# Reading a minibinder's interface with a DUF7716 protein

The target is a bacterial DUF7716 domain-containing protein: MIKFIGIKNLIDSKENLSDYGFIYTLRNDDVETREGLLKCTFLLPENENDELLIESNKDYKNWLESPTFTDVVNNYMENHSDAATHSLINAVLHYWNHDDFLD

The starting design is an 81-residue minibinder: MSQEEIDEMIKKFEEQKKFLLEEAEKVEKGGVEALTPEFLKEFASVRGVHVSGRSPEEVYLQLMIFARRAQAWIDYLRRLQ

Modelled complex:
């Protein structure tokens, strides 16, 4: 099980994230605001057993699929060189709310 | 993993699947307004089912996808027994 505290650390590690599966957070983490995402515990299963334990436990929730998260960040960066972290967080929130990329 | 742990996980996924199928039936019959407050507060945010701005058909499909995920986990666990 790999953990990241705060979305900045998750963004910084995007090239090393899995090509499949969900990213999870703690059940009570706020994924709807920038301030919430900066404090979230992001959990990435390393194997089927990790995934099974997370999916069977109500203390966790699914968030974005890992490749979707990476695509959202990469798409925004392709259209905005040198994008600041706050702009990348906004792109992620846009996708979460609209199922659509922010260009 | 012990057989007791496997049995407990199967039970959790069976409950999850049952709940999802019950909510899917409500949407099919009565649209998204028929979803329970329990689903909206707990499961939608827990399993990433998006309701706002979605048609009843889209919400139904999401519920069925997650019910199928729960069944796939049950099938996997039963193969370990």

The site centers on a target helix that displays hydrophobic Leu52 among acidic Glu48, Glu51 and Glu55. It extends across a target strand bearing Asn62 to loops carrying Arg27 and Asp99. All structures and effects described here come from computation, with nothing measured experimentally.

Each mutant carries two substitutions in the binder and is compared with the reference, the best design so far. From here on, residues belong to the binder unless marked as the target's.

## The second helix and the loop after it

With tyrosine in place of Phe13 and arginine in place of Val46, predicted binding is much weaker. In the reference, Phe13 rests on target Leu52, Glu55 and Ser56, while Val46 lies against target Arg27 and forms a backbone hydrogen bond with target Asn62. The mutant cannot be placed reliably, so a buried hydroxyl and repulsion between arginines are only possible causes.

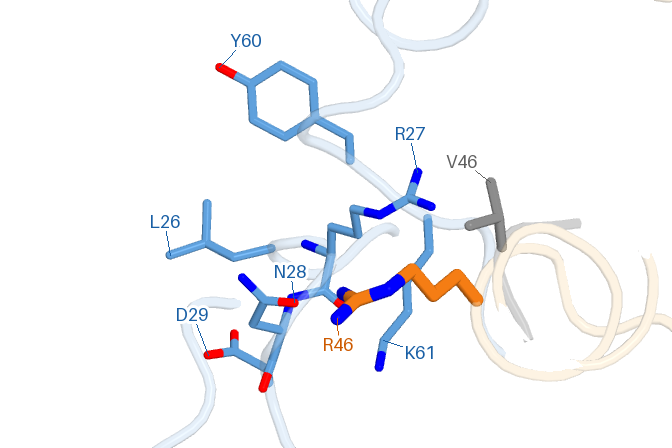
Arginine in place of Val46, overlaid on the reference pose near target Arg27 and Lys61, with the old side chain gray, the new one orange and target residues blue. Each close-up shows one of several predicted models, with close polar atoms joined by dashes; the text goes by what most predictions agree on, which may be fewer bonds.

Asparagine in place of Arg47 and lysine in place of Arg54 are predicted to weaken binding. Arg47 hydrogen-bonds to target Asn62 and the backbone of target Glu55, and Arg54 forms a salt bridge with target Asp99. Shorter side chains may not reach these partners, though the mutant's position is uncertain.

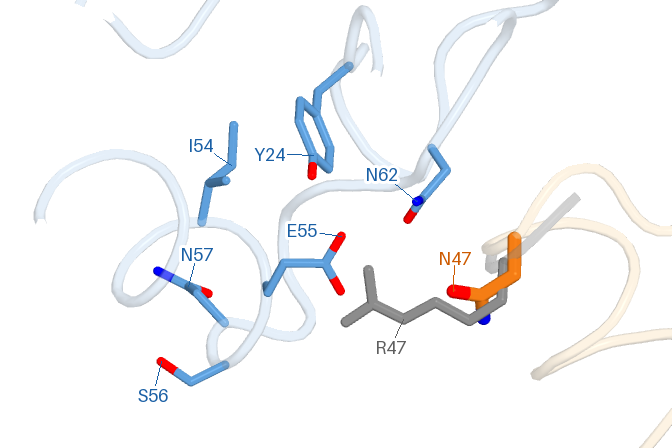
Asparagine in place of Arg47, near target Glu55 and Asn62.

With glutamate in place of Ala44 and arginine in place of Ser45, predicted affinity is higher. Ser45 only brushes target Lys61, whereas Arg45 hydrogen-bonds to the backbone of target Arg27. That bond may outweigh the positive charge on both target residues. Position 44 also gains a faint contact with target Trp96, so neither substitution earns sole credit. This mutant becomes the reference.

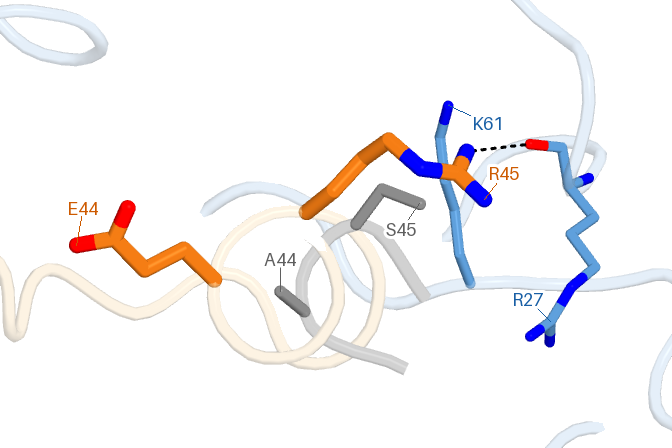
Arginine in place of Ser45 and glutamate in place of Ala44, with target Arg27 and Lys61.

## The third helix and the acidic patch

Histidine in place of Arg47 with phenylalanine in place of Tyr76 is expected to hurt badly. Arg47 now makes a backbone hydrogen bond with target Asn62, and Tyr76 leans on target Leu52. The mutant gives up a long cationic side chain and a hydroxyl, but yields no dependable structure to show which matters.

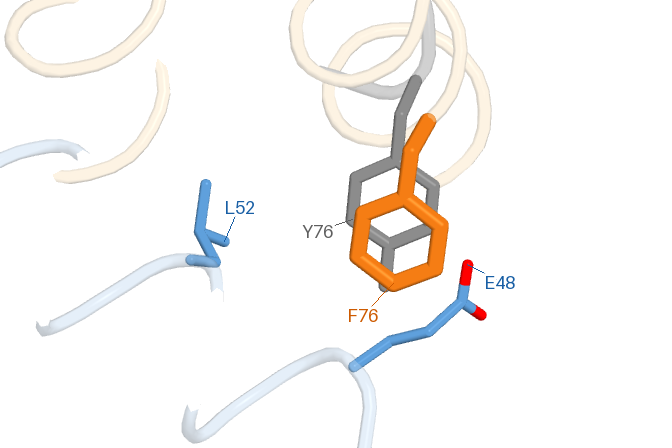
Phenylalanine in place of Tyr76, beside target Glu48 and Leu52.

Putting histidine in place of both Arg69 and Trp73 lowers predicted affinity. Arg69 forms salt bridges with target Glu51 and Glu55, while His69 finds no lasting partner. His73 keeps most of tryptophan's contacts, including a hydrogen bond to target Glu55, but the smaller ring no longer covers target Glu48. The Arg47 backbone bond also disappears, so several losses may add up.

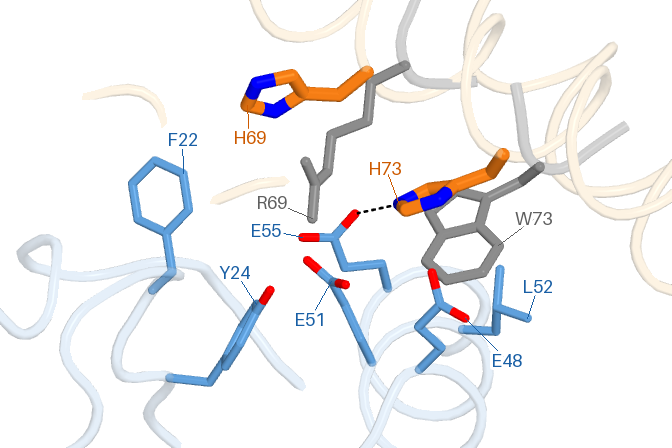
Histidines in place of Arg69 and Trp73, with target Glu48, Glu51, Leu52 and Glu55.

With asparagine in place of Lys12 and histidine in place of Arg69, predicted binding is much stronger. Lys12 hardly reaches target Ser56, but Asn12 hydrogen-bonds to its backbone. His69 trades arginine's salt bridges for a hydrogen bond to target Glu55. The previous mutant also has His69, so the difference points to gaining Asn12, keeping Trp73, or both. The two substitutions are carried forward.

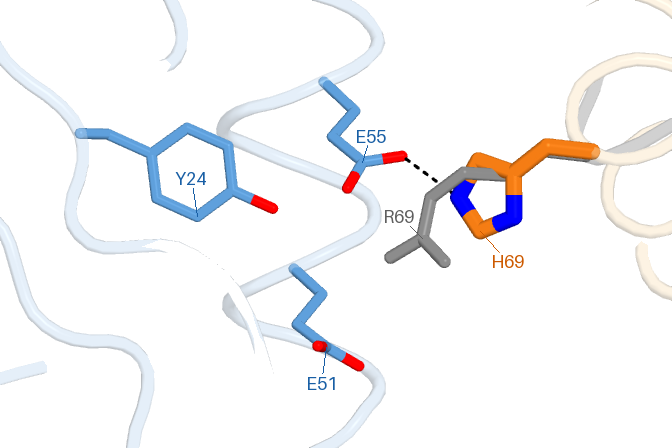
Histidine in place of Arg69, near target Glu51 and Glu55.

Leucine in place of Glu42 and asparagine in place of Leu77 are predicted to weaken binding greatly. Glu42 forms a salt bridge with target Arg27, and Leu77 sits against target Leu52. No reliable arrangement emerges, but both substitutions look mismatched: one removes a complementary charge, and the other offers an amide to a hydrophobic surface.

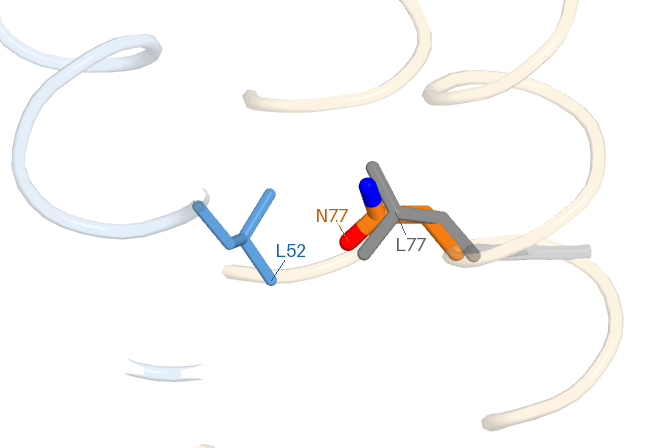
Asparagine in place of Leu77, overlaid on the reference pose beside target Leu52.

## Around target Arg27 and the neighboring strand

Predicted affinity is far lower with alanine in place of Arg45 and glutamate in place of Val46. Alanine cannot reproduce arginine's side-chain hydrogen bond to target Arg27. Glutamate might seem a good partner for that target residue, but valine's contact with it is a packing one, which a carboxylate may serve poorly. The mutant's own contacts are unresolved.

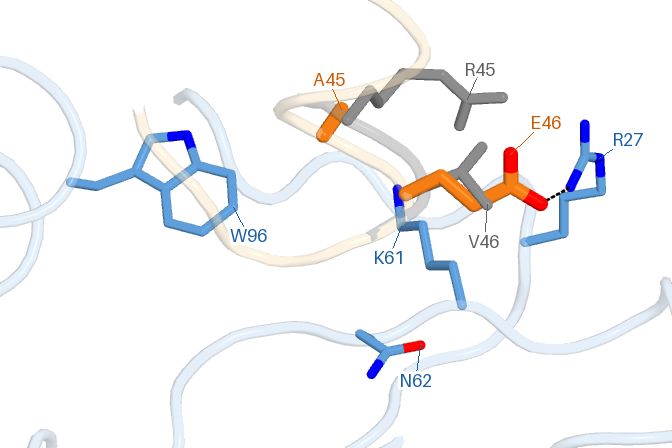
Alanine in place of Arg45 and glutamate in place of Val46, near target Arg27, Lys61 and Asn62.

Tyrosine in place of Arg45 and asparagine in place of Tyr76 make predicted binding much weaker. Tyr45 exchanges the bond to target Arg27 for one to the backbone of target Asp29, and lies against target Val31, Glu32 and Lys61. Asn76 leaves target Leu52, and Val46, Arg47 and His69 lose contacts too. The new interactions apparently fail to repay those losses.

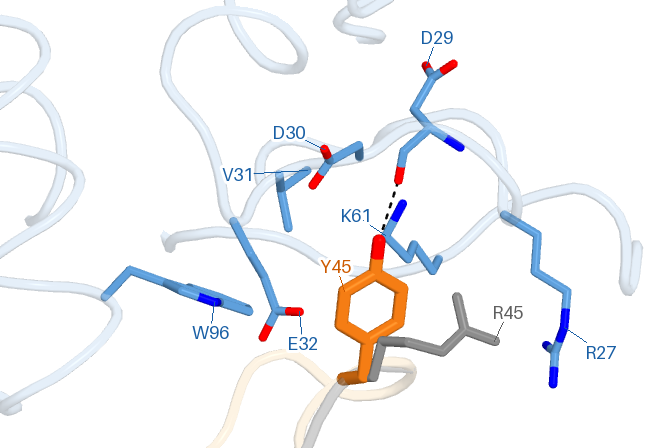
Tyrosine in place of Arg45, among target Arg27, Asp29, Val31, Glu32 and Lys61.

Serine in place of Arg45, paired with arginine in place of Leu61, is expected to hurt severely. Serine is probably too short to bond to target Arg27. Leu61 has no consistent target contact, so a charge there might instead disturb the binder's fold. The modelled complex is too uncertain to tell.

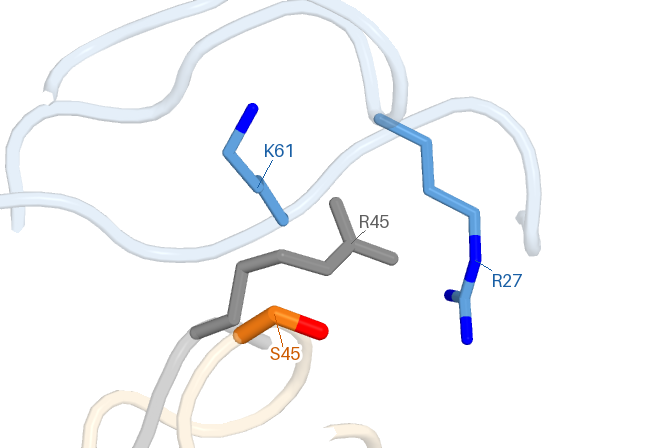
Serine in place of Arg45, overlaid on the reference pose near target Arg27 and Lys61.

With phenylalanine in place of Glu44 and methionine in place of Gly48, predicted affinity falls sharply. Both original residues only graze the target. Phe44 now presses on target Lys58, Tyr60 and Lys61, and Met48 on target Phe22, Asn62, Trp63 and Trp96. However, Glu42 and Val46 lose hold of target Arg27, suggesting that the added bulk displaces the second helix.

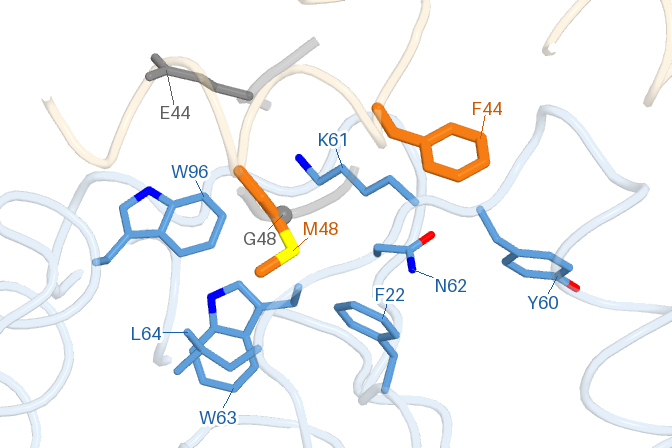
Phenylalanine in place of Glu44 and methionine in place of Gly48, with target Phe22, Tyr60, Lys61 and Trp63.

Phenylalanine in place of Arg47 and lysine in place of His50 give far weaker predicted binding. Phe47 preserves the backbone bond with target Asn62. Lys50 stays against target Asp99 and adds a hydrogen bond to the backbone of target Asn97. Val46 slips off target Arg27, but the contacts do not readily explain so large a drop.

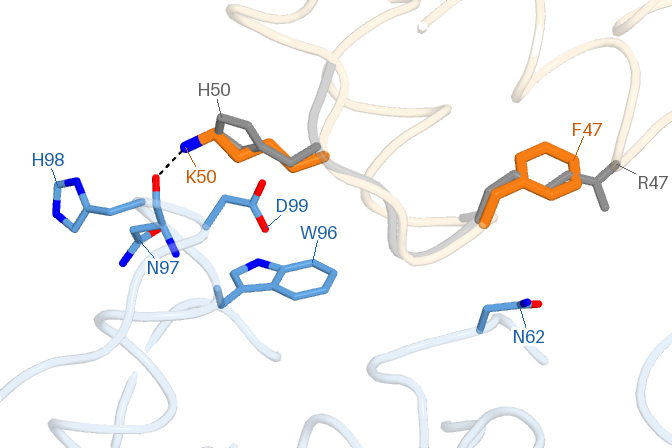
Phenylalanine in place of Arg47 and lysine in place of His50, with target Asn62, Asn97 and Asp99.

## Along target Glu55 and Ser56

Serine in place of Asn12 and arginine in place of His69 are predicted to strengthen binding. Serine keeps the bond to the backbone of target Ser56, while arginine restores the salt bridges to target Glu51 and Glu55. Met9 also gains contact with target Leu53, and Gln16 bonds to the backbone of target Glu55.

This mutant becomes the reference. It differs only at position 12 from the earlier reference carrying Lys12, Glu44 and Arg45, which isolates serine's predicted advantage over lysine.

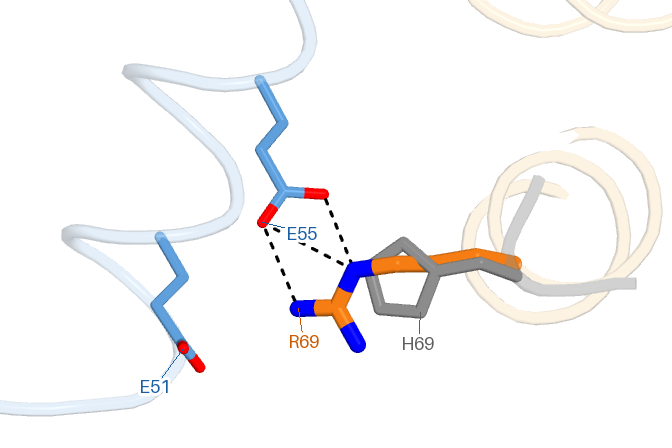
Arginine in place of His69, with target Glu51 and Glu55.

Tyrosine in place of both Glu42 and Trp73 leaves predicted affinity much lower. Glu42 is by now a marginal contact, and Tyr42 finds no stable partner. Tyr73 still meets target Glu51 and Leu52, but lacks tryptophan's reach to target Glu48 and its hydrogen bond to target Glu55. Met9 also leaves target Leu52 and Arg45 loses its hydrogen bond, either of which may contribute.

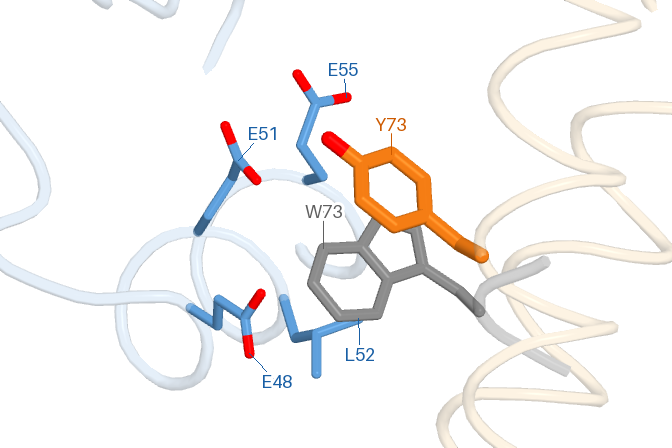
Tyrosine in place of Trp73, with target Glu48, Glu51, Leu52 and Glu55.

Threonine in place of Met1 and arginine in place of Gln16 are expected to hurt considerably. Thr1 loses methionine's light touch on target Asn49 and Leu52. Arg16 retains the bond to the backbone of target Glu55 and adds a salt bridge there. The cost may lie elsewhere, since Met9 loses target Leu53 and Arg45 no longer bonds to target Arg27.

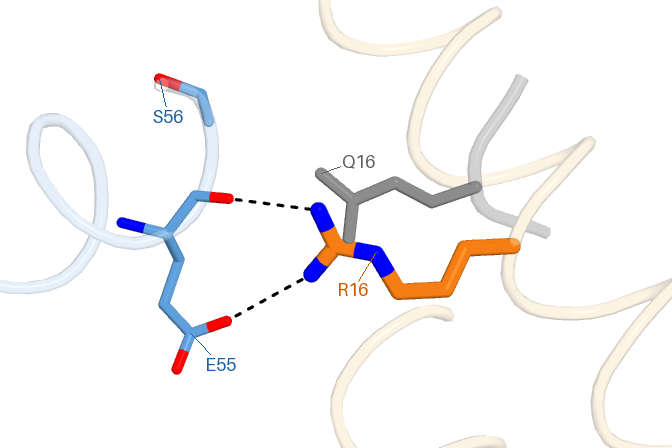
Arginine in place of Gln16, beside target Glu55 and Ser56.

## The turn beside target Asn62

With alanine in place of Arg45 and histidine in place of Arg47, predicted binding is far weaker. The arginines link the second helix to target Arg27 and Asn62. Removing both plausibly loosens that attachment and reduces attraction to an acidic target, though there is no trustworthy model of the mutant's contacts.

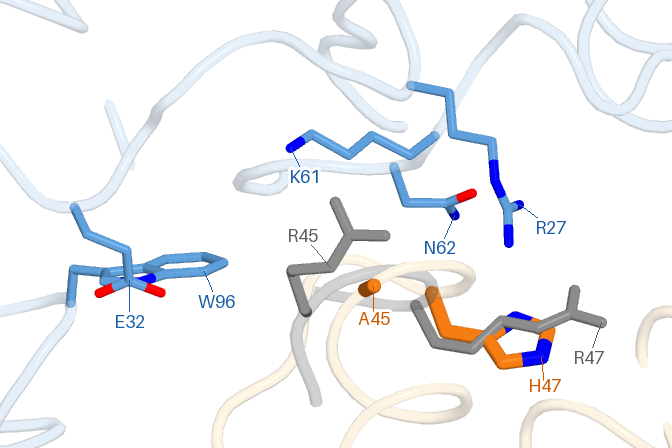
Alanine in place of Arg45 and histidine in place of Arg47, near target Arg27, Lys61 and Asn62.

Valine in place of Gln16 and serine in place of Gly48 sharply lower predicted affinity. Valine's side chain cannot supply glutamine's hydrogen bond to target Glu55. Gly48 skims target Asn62, Trp63 and Trp96, and the turn may need its small size or flexibility. Without a settled structure, both explanations remain tentative.

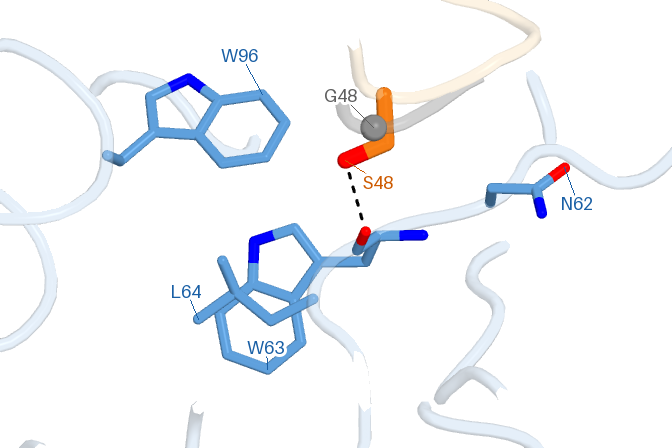
Serine in place of Gly48, near target Asn62, Trp63 and Trp96.

## What the target wants from a binder

The best design has serine in place of Lys12, glutamate in place of Ala44 and arginine in place of Ser45. Its predicted binding is much stronger than the starting design's, and its interface is modelled with confidence.

Its sequence is: MSQEEIDEMIKSFEEQKKFLLEEAEKVEKGGVEALTPEFLKEFERVRGVHVSGRSPEEVYLQLMIFARRAQAWIDYLRRLQ

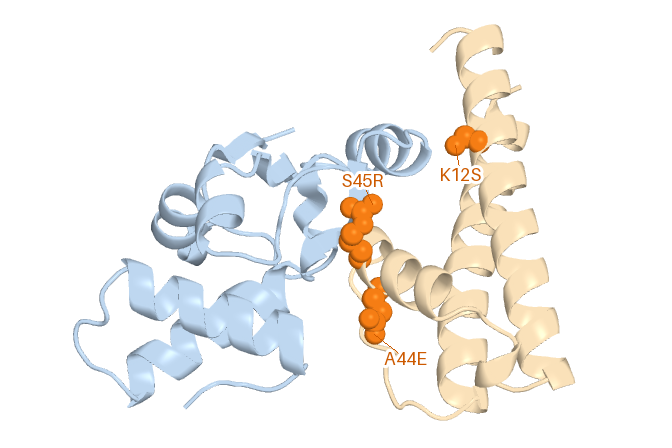
The final complex, with the target pale blue, the binder pale orange and side chains that differ from the start as orange spheres.

The predictions favor hydrophobic and aromatic side chains around target Leu52, supplied by Met9, Phe13, Trp73, Tyr76 and Leu77. Next to these, they favor a short polar residue at position 12 for the backbone of target Ser56. Gln16 and Arg69 address target Glu55, with Arg69 also bridging target Glu51, although histidine at 69 can be accommodated.

Across the site, the preferred design holds target Arg27 and Asn62 with Arg45, Val46 and Arg47, keeps glycine at 48, and meets target Asp99 with His50 and Arg54.

Because the substitutions come in pairs, most individual preferences are inferences. Overall, the predictions argue against replacing Arg45 or Arg47, charging position 46, enlarging Gly48, shrinking Trp73 or making the cluster around target Leu52 more polar. Extra contacts are not expected to help when they cost the binder its hold on target Arg27.